The target is a bacterial protein with a 2Fe-2S ferredoxin-type domain. Its binding site spans strands, loops and a helix, forming a hydrophobic patch with an acidic rim.

Target sequence: MENHIIEIEIEDRDGSTATIEVPTDVNFSLMEILKASEYEVLATCGGMALCATCHVEIKSGGENLAEPEDQELDMLDTLPDADDNSRLACQIHLTDQDHGLSIRLRGALQ

The starting design is a helical minibinder of 65 residues: GVRRVIEEFIRELEELGKKYPGNRRFRTFIALVKIMLRRNRDLSEEEIRRIYERYKRVLLRLAEQ

Co-folded model of the target and the binder:
């Protein structure tokens, strides 16, 4: 039994997908995971919901994620391509309950 | 102490990463484990060794892919 390890799926902007293993002995933010995974994210927000560069789409498996708070919703409202499945990766902290989370990268690279 | 054990494990992880340069899952897991080890400095040496052995089992599984 693999306690405290989950798998998540990441779809990059070119449509390619990859599965990564995430230790959950600490609650990593999805932004930290993306930076460690060599995906291109600007990561300029420092964990605050102040920028759109960590925009992701929850494709599936997000049922146990905490609901977004007002600051995150306000930032998402400024994004012309955001929809009901949009989140900011810096605001998502993964736990053991998030095994199977599947996301698509949406954040701008410029 | 625990700090010395963590540094030893990080060096071992860095050497392991060189063996599988084309395996993104392997490299990603190593990167996350290094961050985890650096953050868990308050754990006992016994706890850190137990956690590291679990991570090594995952790395062995990933290396087979």
């Amino acid at each position: 039994m693999e306690n405290h390890i989950i798998e998540i799926e990441i779809e990059d902007r070119d449509g390619s997908t990859a599965t990564i293993e995430v230790p959950t002995d600490v609650n990593f933010s999805l932004m930290e995971i993306l930076k460690a995974s060599e995906y291109e994210v600007l990561a300029t927000c420092g964990g605050m919901a102040l920028c759109a560069t960590c925009h992701v789409e929850i494709k599936s498996g997000g049922e146990n994620l905490a609901e977004p708070e007002d600051q995150e919703l306000d930032m998402l409202d400024t994004l012309p391509d955001a929809d009901d499945n949009s989140r900011l990766a810096c605001q998502i902290h993964l736990t053991d309950q998030d095994h199977g989370l599947s996301i698509r990268l949406r954040g701008a690279l410029q | 102490g625990v700090r010395r054990v963590i540094e030893e494990f990080i060096r071992e992880l860095e050497e392991l990463g060189k063996k599988y340069p084309g395996n993104r899952r392997f490299r990603t897991f190593i990167a996350l484990v290094k961050i985890m080890l650096r953050r868990n400095r308050d754990l006992s040496e016994e706890e850190i060794r137990r956690i590291y052995e679990r991570y090594k089992r995952v790395l062995l599984r990933l290396a087979e892919q």

Target residues I5, V22, P23, F28, I33 and A36 make up much of the patch, with E2, E7, E21, D25, E32 and E38 around it. The binder meets them with its second and third helices. Each variant is built on, and compared with, the baseline, meaning the best design so far. All structures and outcomes here are predictions, and experiments might disagree.

Q: What does I51K/V58F do in helix 3?

A: The modelled interface improves. I51 only grazes target D25, whereas lysine lies against it and forms a salt bridge. At position 58, valine contacts target I5, and the larger phenylalanine also reaches E2 and E21. Charge pairing and broader packing could both contribute. Both edits enter the baseline.

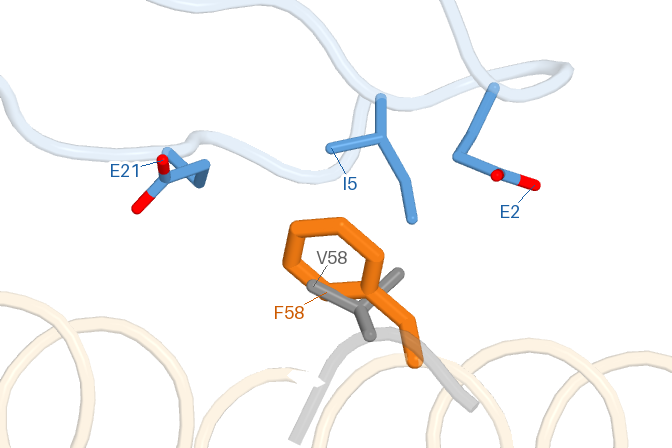
V58F beside target E2, I5 and E21, with the old side chain in gray, the new one in orange and target residues in blue. In every panel, a dashed line is a polar contact in that particular model; the text counts only contacts that most of the models share.

Q: How does R25H/T28S fare in helix 2?

A: It is a far poorer predicted binder. R25 forms salt bridges with target E7 and E21. Histidine, shorter and mostly neutral, trades these for a hydrogen bond to the target's T19 backbone and contact with I20. Serine at 28 keeps target S37 but loses threonine's packing against I20. The missing charge is a likely cause, though the edits are not tested separately.

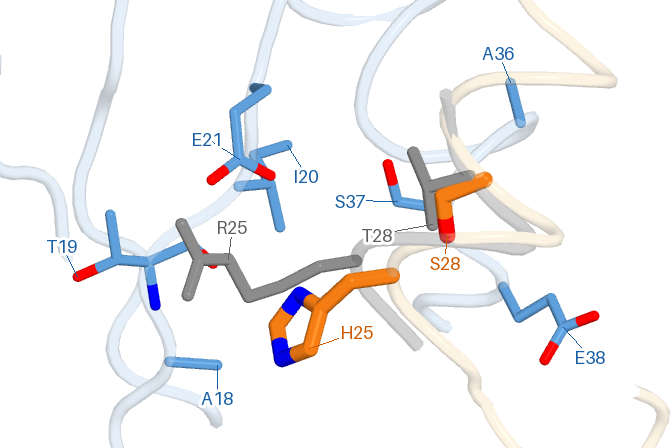
R25H/T28S with target residues including T19, I20, E21 and S37.

Q: What happens with R25N/F29T/Y55N?

A: The modelled interface deteriorates sharply. N25 reaches the backbone of target E21 but gives up arginine's salt bridges. The rings of F29 and Y55 both cover target I5 and P23, and Y55 also hydrogen-bonds to target H4 and D25. Their small replacements hardly reach the surface. Charge and aromatic packing disappear together, so no single edit takes the blame.

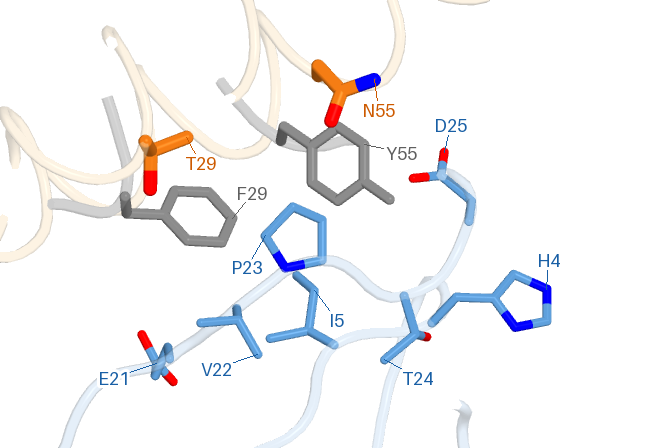
Y55N and F29T with target H4, I5 and the stretch from E21 to D25.

Q: And F58H/R61F?

A: This variant underperforms in silico. H58 still meets target I5 and E21, adding a hydrogen bond to the latter, but no longer reaches E2. R61's salt bridge to target E2 also goes, and F61 finds no lasting partner. Letting go of this acidic edge may outweigh the new hydrogen bond.

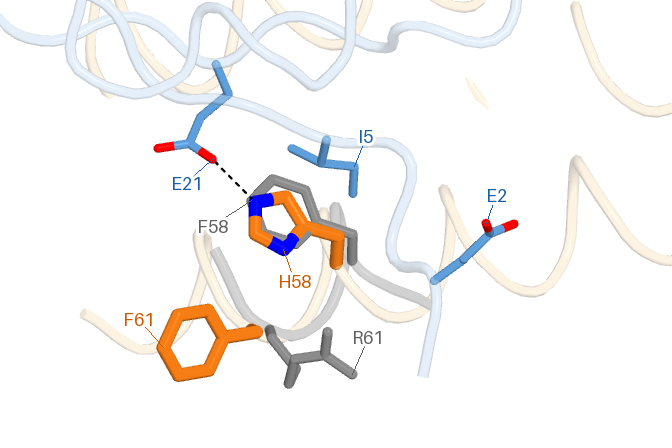
F58H/R61F near target E2, I5 and E21.

Q: What is the effect of R27M/R61T/L62E?

A: The design is predicted to bind more weakly. R27 loses its salt bridge to target E38, R61 loses its own to target E2, and none of the new side chains holds a steady contact. L62 only brushes target E21, but a glutamate there puts like charges near each other. The shift toward negative charge probably suits the acidic rim poorly.

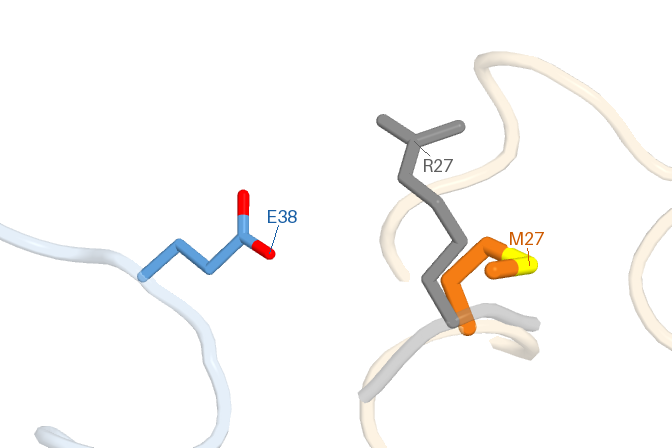
R27M beside target E38.

Q: How does L32H/L62A compare with the baseline?

A: It underperforms badly in silico. The binder cannot be placed reliably, so there are no new contacts to read. In the baseline, L32 nestles among target V22, P23, F28, I33 and A36, while L62 is peripheral. Putting a polar histidine into that hydrophobic center is the more plausible problem.

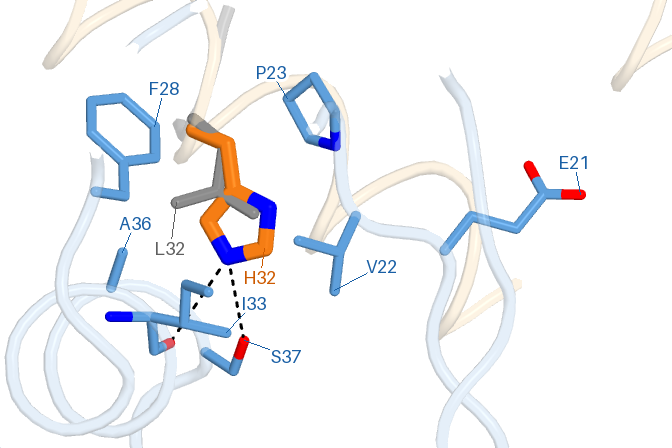
L32H with target residues including V22, P23, F28, I33 and A36.

Q: What comes of F58V/L62Y?

A: Predicted binding is much weaker. Where F58 spreads over target E2, I5 and E21, valine merely skims I5 and E21. Y62 gains packing and a hydrogen bond with target E21, but binder Y55 loses its bond to the target's H4 backbone and its packing against D25. A ring at 62 apparently cannot stand in for one at 58.

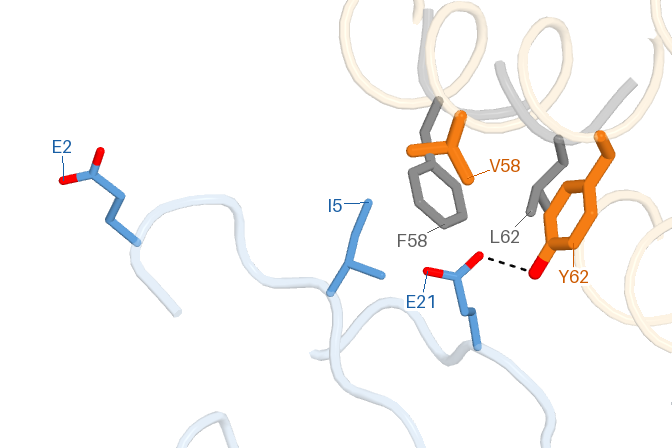
F58V/L62Y alongside target E2, I5 and E21.

Q: What about L32F/R54L?

A: The result is a much poorer predicted binder. F32 retains leucine's partners and adds target E21, although touching more residues need not mean fitting better. R54 rests on target H4 and forms a salt bridge with D25, whereas L54 only just reaches target N3. Crowding at 32, the lost charge at 54, or both could be responsible.

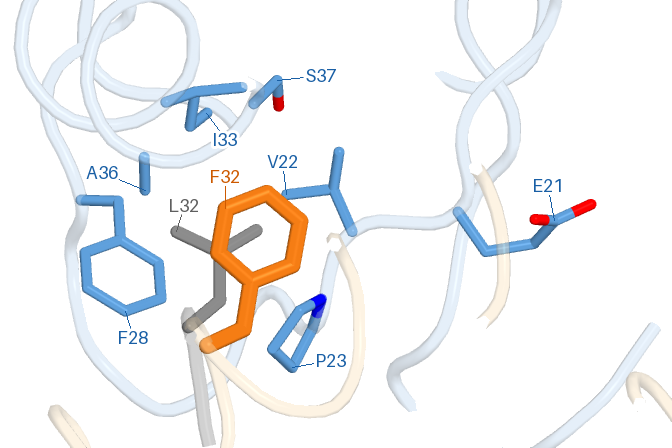
L32F among target E21, V22, P23, F28, I33, A36 and S37.

Q: Where does F26A/K51I/F58V lead?

A: The modelled interface deteriorates. Positions 51 and 58 return to their starting residues, removing the salt bridge from 51 to target D25 and the ring's reach to target E2 and E21. Binder position 26 has no steady target contact either way. The reversals seem the simplest explanation, mirroring the first variant.

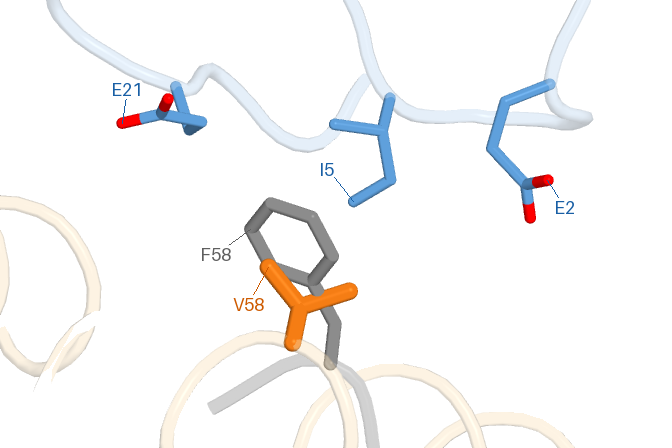
F58V next to target E2, I5 and E21.

Q: How does M36I/K51I turn out?

A: Predicted binding is about the same, and the baseline stays. Binder M36 contacts target V26, while isoleucine also meets P23, D25 and F28. I51 lies against target D25 but cannot form lysine's salt bridge. The extra packing may offset that loss, or neither change may matter much.

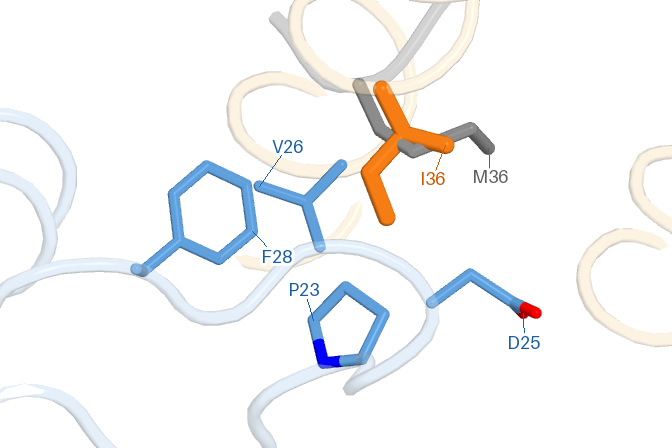
M36I with target P23, D25, V26 and F28.

Q: What does A31I/L32F do?

A: It is predicted to bind far more weakly. I31 turns a glancing contact with target A36 into packing, and F32 again adds target E21. Elsewhere, binder R25, K51 and Y55 each lose some contact. Both variants containing L32F fall well behind, suggesting that the bulky ring disturbs how the helices settle onto the site.

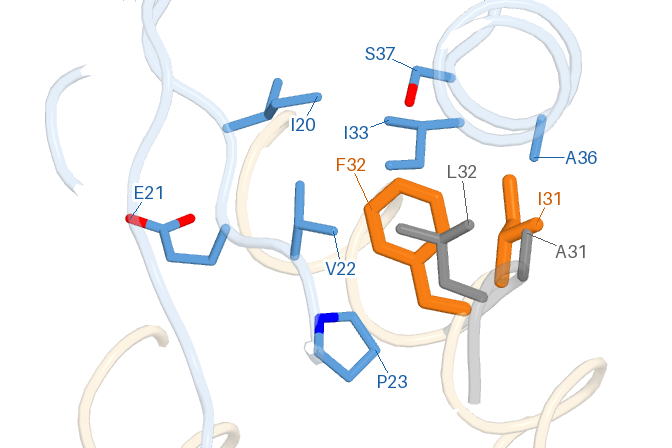
A31I/L32F with target residues including E21, P23, I33 and A36.

Q: And G1N/A31I/D42H?

A: The modelled interface is essentially no better or worse, so the edits are not kept. I31 again rests against target A36, while binder loop positions 1 and 42 make no lasting contact before or after. Because A31I is tolerated here, L32F looks the likelier culprit in the previous variant.

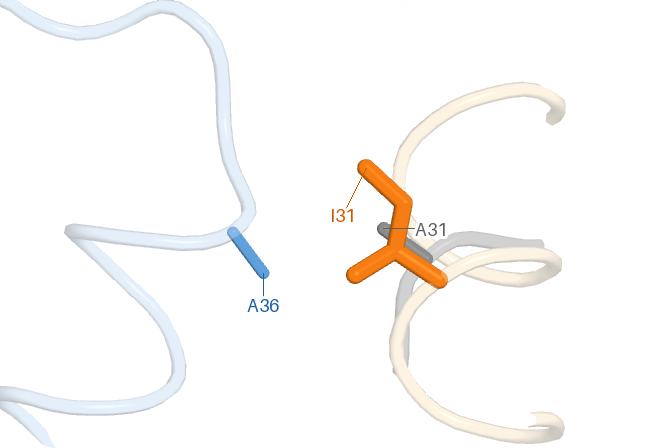
A31I beside target A36.

Q: What follows from L32I/I35Y/N40M?

A: This variant ties with the baseline in silico and is not carried forward. Of leucine's partners, I32 keeps only target P23 and I33. Y35 retains target F28, adds E32 and A36, and hydrogen-bonds to E32, while binder R39 loses its salt bridge there. Position 40 just brushes target V26 either way. Gains at 35 may balance the losses around it.

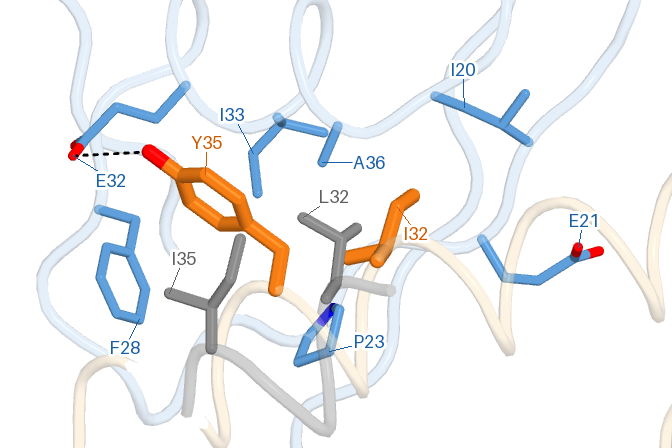
L32I and I35Y with target residues including P23, F28, E32, I33 and A36.

Q: How does F26A/D42H fare?

A: It outperforms the baseline in silico, and both edits are kept. Neither position holds a target contact, old or new. Elsewhere, binder R24 swaps a hydrogen bond to target Y39 for one to the S37 backbone, M36 gains target D25, and R54 bonds to the target's N3 backbone. The contacts do not clearly explain the gain, which may be indirect. Each edit has appeared before, in other company, without an improvement.

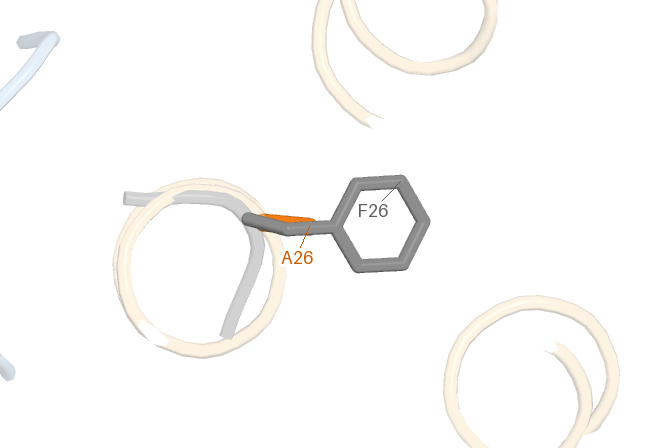
F26A on the binder, with no target residue close enough to draw.

Q: What happens with A31I/I35M/E64A?

A: The design is predicted to bind more tightly and becomes the baseline. I31 settles against target A36, which alanine scarcely reaches. The longer, flexible M35 keeps target F28 and extends to E32, and binder R39 also gains contact with target F28. Position 64 makes no steady contact, though E64A removes a negative charge from a binder facing an acidic site. Since A31I appears in an earlier tie, it cannot be credited alone.

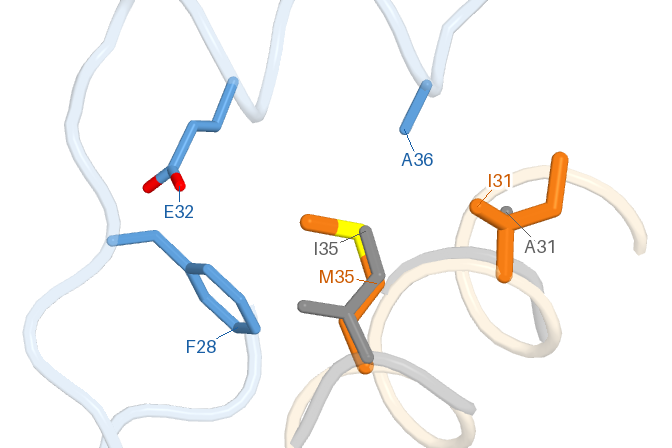
A31I and I35M with target F28, E32 and A36.

Q: What is the effect of R25L/R61N?

A: The modelled interface deteriorates severely. L25 only grazes target T19 and cannot replace arginine's salt bridges to E7 and E21. N61 loses the bridge to target E2, and binder F58 loses contact with that residue too. Hydrophobic or neutral side chains appear to be poor substitutes along this charged rim.

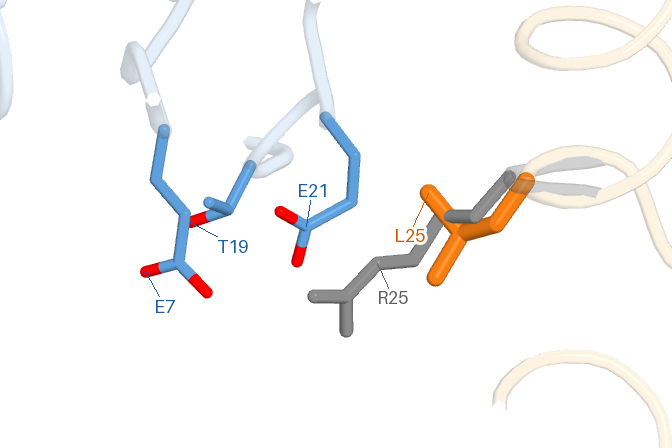
R25L near target E7, T19 and E21.

The best design overall carries F26A/A31I/I35M/D42H/I51K/V58F/E64A. It is a far better predicted binder than the starting design, and its interface is modelled with confidence.

Final sequence: GVRRVIEEFIRELEELGKKYPGNRRARTFIILVKMMLRRNRHLSEEEIRRKYERYKRFLLRLAAQ

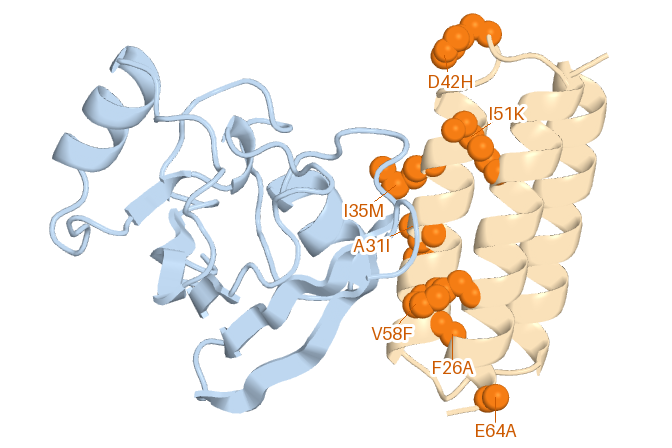
The final complex, with the target in pale blue, the binder in pale orange and side chains that differ from the start as orange spheres.

For this target, the predictions favor a hydrophobic center of the right size. On helix 2, that means leucine at 32 among target V22, P23, F28, I33 and A36, with F29 over target I5 and P23. I31, M35 and M36 extend the packing, and these positions appear more forgiving. On helix 3, F58 supplies a broad ring against target E2, I5 and E21, while Y55 combines aromatic packing with hydrogen bonds to target H4 and D25.

Around that center, the predictions favor long, positively charged side chains: R25 for target E7 and E21, R61 for E2, R24 and R27 for E38, K51 and R54 for D25, and R39 for E32. Every variant replacing R25 or R61 underperforms, whereas the salt bridges from 39 and 51 can be lost in variants that tie. Edits always come in groups here, so these preferences are inferences.

The changes to avoid are histidine or phenylalanine at 32, smaller side chains in place of the rings at 29, 55 and 58, and removal of the arginines that face the acidic rim, especially at 25.